# Fitting a minibinder to SUMO

An arginine on the target's helix offers a binder two kinds of grip: a charged tip to pair with and a long, greasy stem to lean on. The target is small ubiquitin-related modifier (SUMO) from Lophotrochozoa, and our design is a 63-residue helical minibinder.

Target sequence: MTDKETKDVKPNTDHVNLRVSNQDGSSVTFKIKKHASLKKLMNAYCAREGIDMNAVKFRFDGVPLNPEDTAADLNMEDDDTIDVFQNQTGGGLVEAC

Starting binder: SNPEEESMKFNDALIEILDELSDKQEDIFVNMVMEYLRQNGASDKEMEKYVIKAKKKVIALTQ

Predicted structure:
Amino acid sequence: MTDKETKDVKPNTDHVNLRVSNQDGSSVTFKIKKHASLKKLMNAYCAREGIDMNAVKFRFDGVPLNPEDTAADLNMEDDDTIDVFQNQTGGGLVEAC
Amino acid sequence: SNPEEESMKFNDALIEILDELSDKQEDIFVNMVMEYLRQNGASDKEMEKYVIKAKKKVIALTQ
């Protein structure tokens, strides 16, 4: 009865559920391996949303994500949110200011 | 069925497939899925079925 020798390693301990939230307030959740490249998550999001990877940027805690980063590298936890932004830098609406 | 569960199944299928594919295959696959969704507006349930077909096609095209 020792905690550190228990073999009840759950499948979820090597995975993390991450929310990807867009500017419209919609979110999509992906379950990925903590050591998998976040490129997998970015590709999955773009595929399901019908958007080009080149048209968006991903950020975590306001910091741009690199495709080579992993959830473990960034110490992401379950239900953490990645923000996605379109490369539309404020078109004509922002220009007037 | 529950829309949230159907969305999670689609999301899980995407991650699983992308985990199996090479970088080149991923690019082709993502483009196929993205264009299909744009043209058809398919539900998550329908897309779950489609991505299995898309995976097989990408593998066949790049062997």
């Amino acid at each position: 009865m020792t905690d550190k020798e228990t073999k009840d390693v759950k499948p979820n301990t090597d995975h993390v559920n991450l929310r990807v939230s867009n500017q419209d307030g919609s979110s999509v959740t992906f379950k990925i391996k903590k050591h998998a490249s976040l490129k997998k998550l970015m590709n999955a999001y773009c595929a399901r949303e019908g958007i080009d990877m080149n048209a968006v940027k991903f950020r975590f805690d306001g910091v741009p994500l690199n495709p080579e980063d992993t959830a473990a590298d960034l110490n992401m936890e379950d239900d953490d949110t990645i923000d996605v932004f379109q490369n539309q830098t404020g078109g004509g609406l922002v220009e007037a200011c | 069925s529950n829309p949230e569960e159907e969305s999670m199944k689609f999301n899980d299928a995407l991650i699983e497939i992308l985990d199996e594919l090479s970088d080149k295959q991923e690019d082709i696959f993502v483009n196929m899925v993205m264009e299909y969704l744009r043209q058809n507006g398919a539900s998550d349930k329908e897309m779950e079925k489609y991505v299995i077909k898309a995976k097989k096609k990408v593998i066949a095209l790049t062997q």

That arginine is Arg48, initially paired with binder Asp44. The binder's first helix lies between the target's helix and a strand carrying Thr29, Phe30 and Ile32, while its second runs past target Asn43, Ala47 and Gly50.

Every structure and binding change here is computed, not measured. Each mutant is built on and compared with the best design so far, the template.

## 1. Does F10M+I15H+R38D cost us any predicted binding?

Prediction: yes, a great deal.

No reliable pose emerges, so the new contacts are unknown. In the template, binder Phe10 leans on target Arg48, Ile15 on Phe30, Ile32 and Ala44, and Arg38 hydrogen-bonds to Gly50's backbone. A polar histidine may suit that greasy strand poorly, but any of the mutations could be responsible.

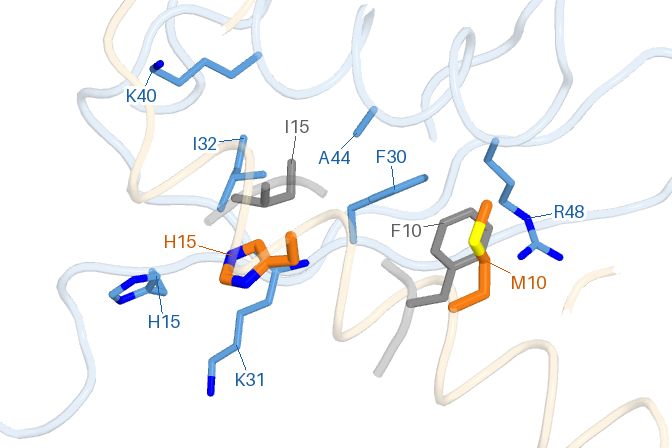
I15H and F10M near target Phe30, Ile32 and Arg48, with old side chains gray, new ones orange and target residues blue. These views use one predicted model apiece and draw its polar contacts as dashes; the text goes by what most predictions agree on, which may be fewer bonds.

## 2. How's predicted binding affected by F10L+I15M+L37Y?

Prediction: positively, making this the new template.

Binder Leu10 still rests on target Arg48. Met15 keeps target Phe30 and Ile32 and trades Ala44 for Lys40 and Leu41, while binder Tyr37 meets Glu49 and Gly50 instead of Arg48. Flexible methionine plausibly fits the groove between strand and helix better, though the three mutations share the credit.

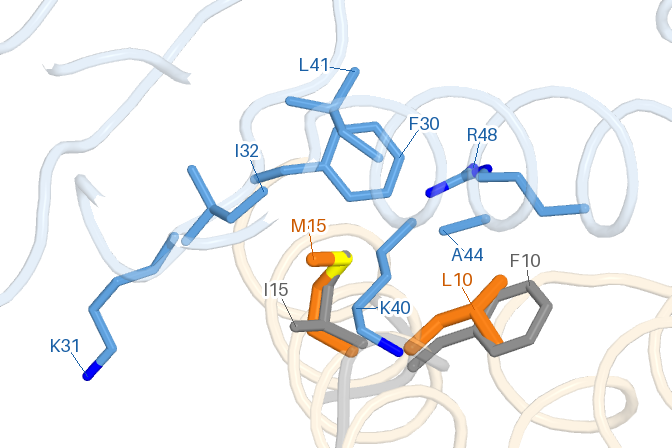
I15M and F10L with target Phe30, Ile32, Leu41 and Arg48.

## 3. Is M15W+V33M+Y37F predicted to be the better binder?

Prediction: no, far worse.

Binder Trp15 reaches target Lys33 and Ala36 but leaves Phe30, and binder Leu14 comes off target Ala44. The binder's Met33 and Phe37 keep their predecessors' partners, so suspicion falls on the bulky tryptophan.

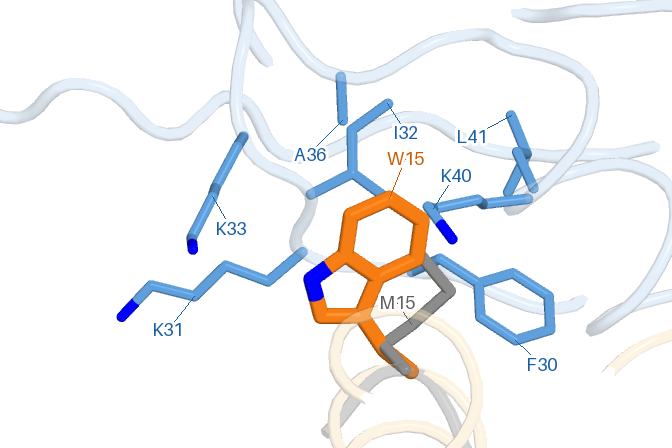
M15W with target Phe30, Ile32, Lys33 and Ala36.

## 4. Does M8I+L10Y+L14W cost us any predicted binding?

Prediction: yes, a large loss.

Binder Ile8 lacks methionine's contact with target Thr29, while Tyr10 stays on Arg48. Binder Trp14 keeps target Ala44 but swaps Arg48 for Ala47, and contacts shift along the binder's second helix. Perhaps the large ring crowds the target's helix.

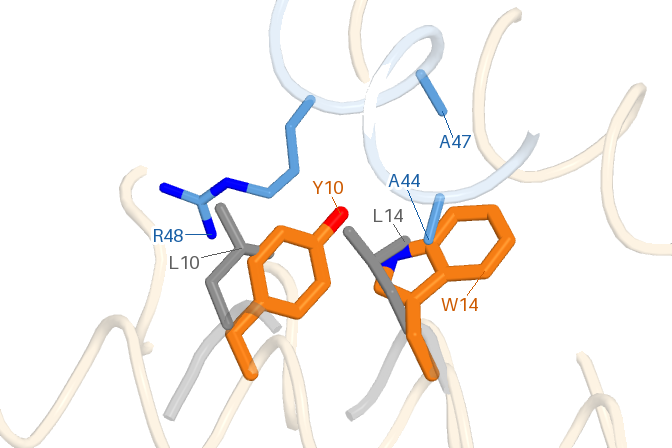
L14W and L10Y with target Ala44, Ala47 and Arg48.

## 5. How's predicted binding affected by N11T+Y37K?

Prediction: it improves, and both mutations join the template.

Binder Thr11 keeps asparagine's hydrogen bond to the target's Thr29 backbone and its contact with Phe30, but gives up Arg48. Binder Lys37 lies on target Glu49 and Gly50, as tyrosine did. A positive charge near Glu49 may help, though no salt bridge appears and the contacts don't explain the gain.

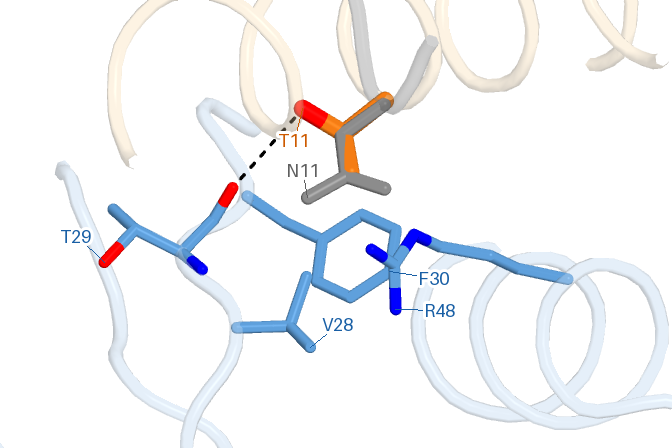
N11T with target Thr29, Phe30 and Arg48.

## 6. Is T11F+M15W+D44E predicted to be the better binder?

Prediction: no, much weaker.

Binder Phe11 gains greasy contacts with target Ile32, Leu41 and Ala44 but cannot make threonine's side-chain hydrogen bond. Trp15 again loses target Phe30, while binder Glu44 still pairs with Arg48. Binder Glu26 loses its salt bridge to target Lys40, and Asp19 switches there from Lys33, suggesting that two big rings displace the binder.

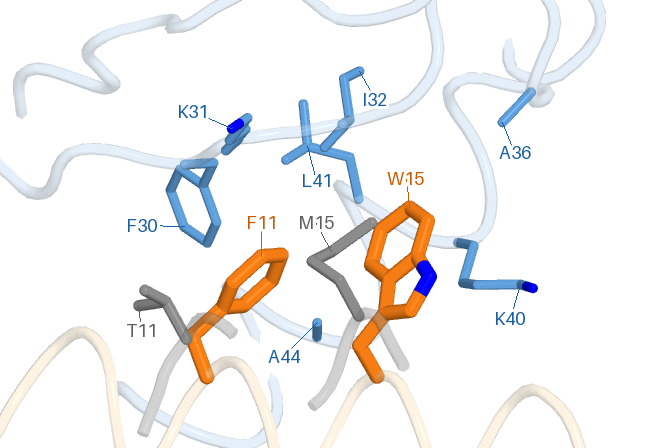
M15W and T11F with target Phe30, Ile32 and Leu41.

## 7. Does D19K+E26A+M47K cost us any predicted binding?

Prediction: yes, heavily.

Two salt bridges vanish: binder Asp19 to target Lys33, and binder Glu26 to target Lys40. The new Lys19 only grazes Lys40, Ala26 cannot hydrogen-bond to target Asn43, and binder Lys47 finds no steady partner. Stripping acids from beside the target's lysines probably hurts, and Thr11's bond to the target strand goes too.

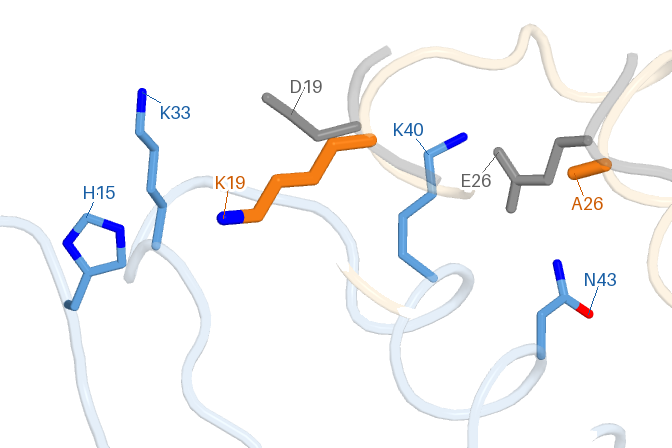
E26A and D19K with target Lys33, Lys40 and Asn43.

## 8. How's predicted binding affected by M15R+E26R+V30L?

Prediction: very negatively.

Binder Arg15 exchanges methionine's hydrophobic packing for a hydrogen bond to the target's Lys31 backbone. Arg26 puts a positive charge beside target Lys40, where a salt bridge was. Both look costly, whereas binder Leu30 still rests on target Asn43.

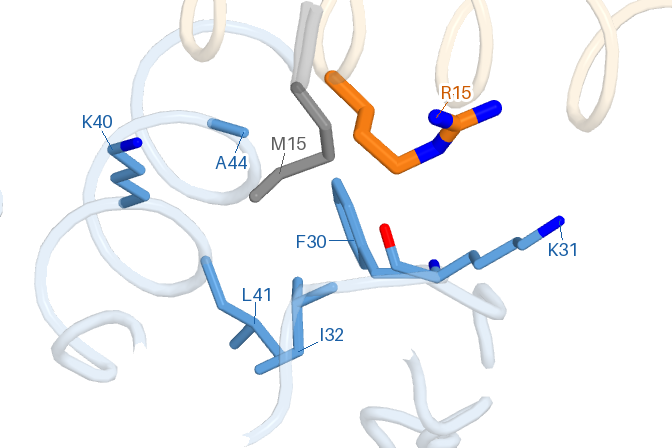
M15R with target Phe30, Lys31, Ile32 and Leu41.

## 9. Is E26L+K37R predicted to be the better binder?

Prediction: no, it is worse.

Binder Leu26 touches target Asn43 but makes neither of glutamate's polar bonds. Binder Arg37 leaves target Glu49 and hydrogen-bonds to Arg48's backbone, bringing like charges together. Either change could explain the drop.

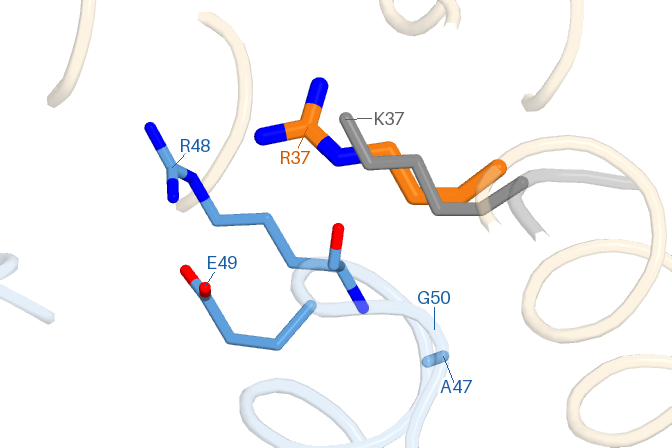
K37R with target Arg48, Glu49 and Gly50.

## 10. Does M34R+Q39E cost us any predicted binding?

Prediction: no, binding holds about level, and the template stays.

Binder Arg34 covers target Gly50 and Ile51 as methionine did, losing only Asp52. Its long stem seems an adequate substitute against this loop. Binder position 39 has no steady target contact with either residue.

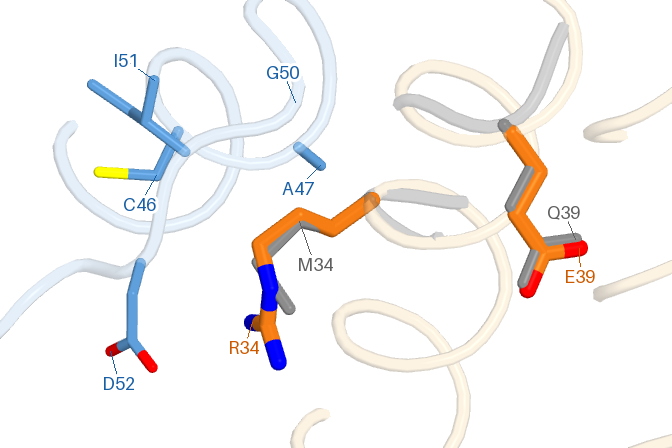
M34R and Q39E, with target Gly50, Ile51 and Asp52.

## 11. How's predicted binding affected by M15K+D19T?

Prediction: it falls sharply.

Like arginine before it, binder Lys15 bonds to the target's Lys31 backbone and abandons the hydrophobic groove, which seems to disfavor charge. Binder Thr19 loses the salt bridge to target Lys33, and Thr11 loses its hydrogen bond to Thr29.

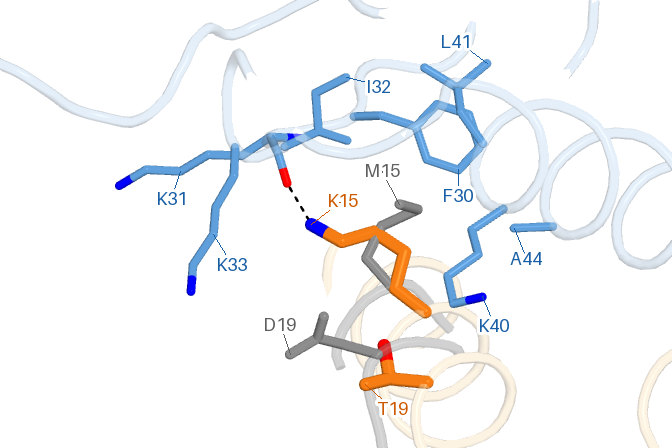
M15K and D19T with target Phe30, Lys31 and Lys33.

## 12. Is T11S+L14P+R38S predicted to be the better binder?

Prediction: no, far worse.

The model cannot place this mutant with confidence. In the template, binder Thr11 holds the target strand, Leu14 rests on Ala44 and Arg38 skims Gly50. Proline disrupts helices, making it the likeliest culprit, though the serines aren't cleared.

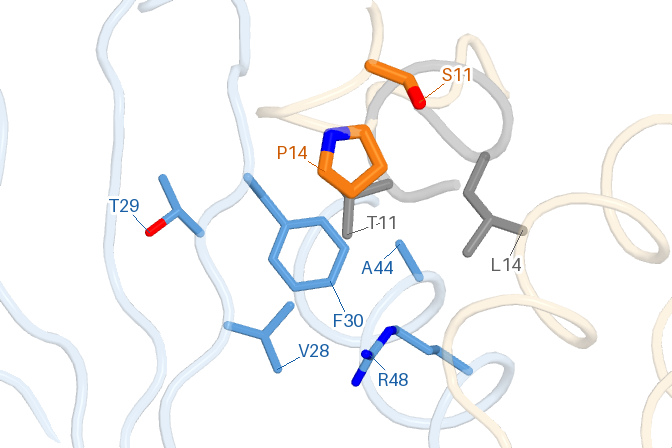
T11S and L14P laid onto the template's pose, near target Thr29, Phe30 and Ala44.

## 13. Does L18I+V33I cost us any predicted binding?

Prediction: no real change, so we keep the template.

Binder Ile18 preserves leucine's packing on target Lys40, Asn43 and Ala44, along with the backbone hydrogen bond to Lys40. Binder Ile33 sits on target Ala47 as valine did. Similar aliphatic side chains apparently do the same job here.

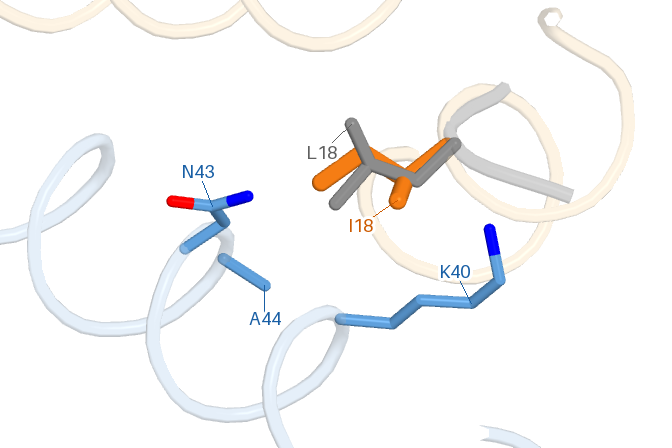
L18I with target Lys40, Asn43 and Ala44.

## 14. How's predicted binding affected by T11V+E26D+K37H?

Prediction: it drops steeply.

Binder Val11 lacks a hydroxyl for the target's Thr29 backbone, Asp26 has less reach toward Lys40 and Asn43, and His37 replaces the lysine beside Glu49. With no trustworthy pose, these remain possible reasons only.

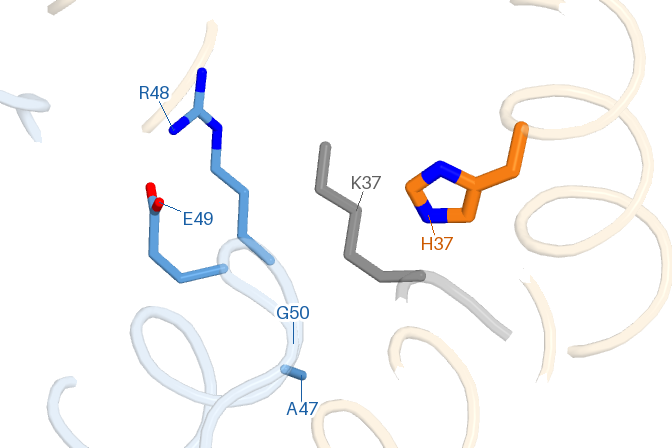
K37H laid onto the template's pose, near target Glu49 and Gly50.

## 15. Is L10F+E26D+M47I predicted to be the better binder?

Prediction: no, considerably worse.

Binder Asp26 keeps the salt bridge to target Lys40 but loses the hydrogen bond to Asn43, so length may matter alongside charge. Binder Phe10 still leans on target Arg48, and Ile47 loses methionine's faint contacts. These modest changes don't fully explain so large a fall.

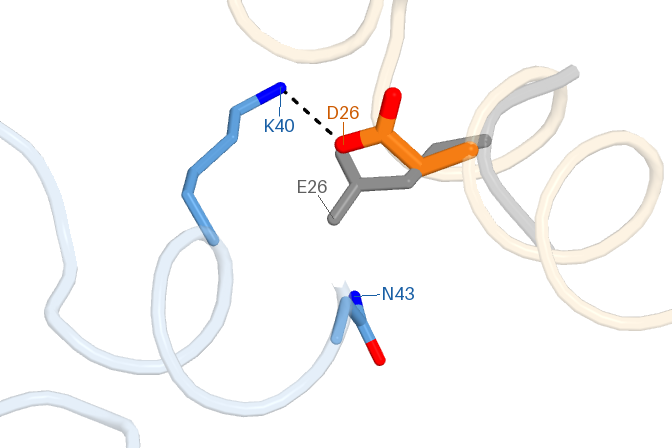
E26D with target Lys40 and Asn43.

## 16. Does E6A+D19Y+K57I cost us any predicted binding?

Prediction: no, it gains, and becomes the template.

Binder Tyr19 replaces the salt bridge to target Lys33 with a hydrogen bond to that residue's backbone, and packs against Lys33, Ala36 and Lys40. Lysine stems make good surfaces for a ring. This likely outweighs the packing lost by binder Leu14 and Leu18. Binder positions 6 and 57 make no steady target contact, though they could contribute indirectly.

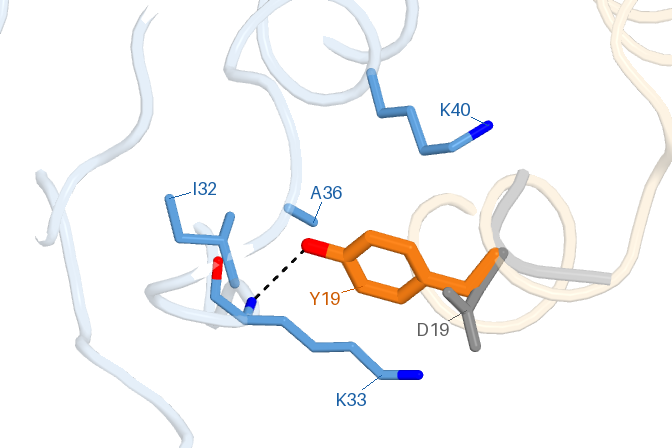
D19Y with target Lys33, Ala36 and Lys40.

## 17. How's predicted binding affected by L18W+Y19T+D44Q?

Prediction: it weakens greatly.

Binder Thr19 keeps none of tyrosine's contacts, and Gln44 reduces the salt bridge with target Arg48 to a hydrogen bond. Binder Trp18 packs on target Lys40, Asn43 and Ala44, but binder Glu26 loses its bond to Asn43. These losses together probably account for the decline.

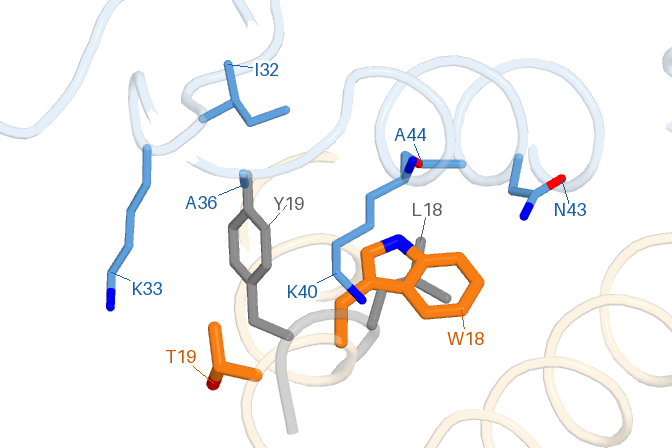
L18W and Y19T with target Lys33, Lys40 and Asn43.

## What this target wants

The best design is mutant 16, carrying E6A+F10L+N11T+I15M+D19Y+L37K+K57I. It has a confidently modelled interface and is predicted to bind far better than the start.

Final binder: SNPEEASMKLTDALMEILYELSDKQEDIFVNMVMEYKRQNGASDKEMEKYVIKAKKIVIALTQ

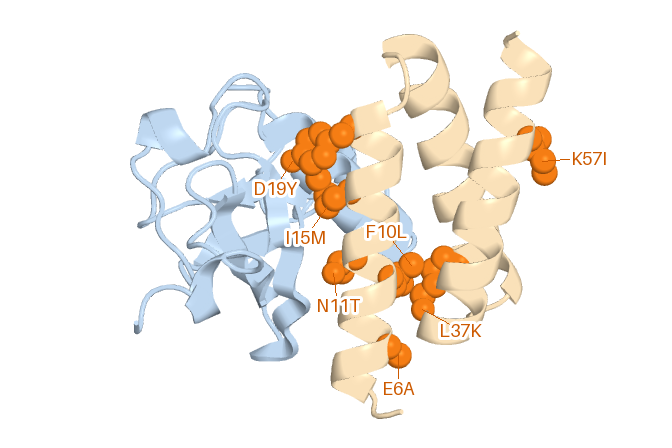
The final complex, target pale blue and binder pale orange, with side chains that differ from the start as orange spheres.

Along the binder's first helix, the predictions favor a small hydrogen-bonding residue at 11 for the target's Thr29 backbone, a flexible hydrophobe at 15 for Phe30, Ile32 and Leu41, and tyrosine at 19 against Lys33 and Lys40. Leucine suits binder positions 10 and 14, and either leucine or isoleucine suits 18.

Elsewhere on the binder, they favor glutamate at 26, reaching both target Lys40 and Asn43, an acid at 44 for target Arg48, and lysine at 37 beside target Glu49. Binder positions 33 and 34 tolerate some variation.

They disfavor big rings at binder positions 11, 14 and 15, positive charge at 15, 19 or 26, and proline within the first helix. Since every mutant combines mutations, each single-position preference remains an inference.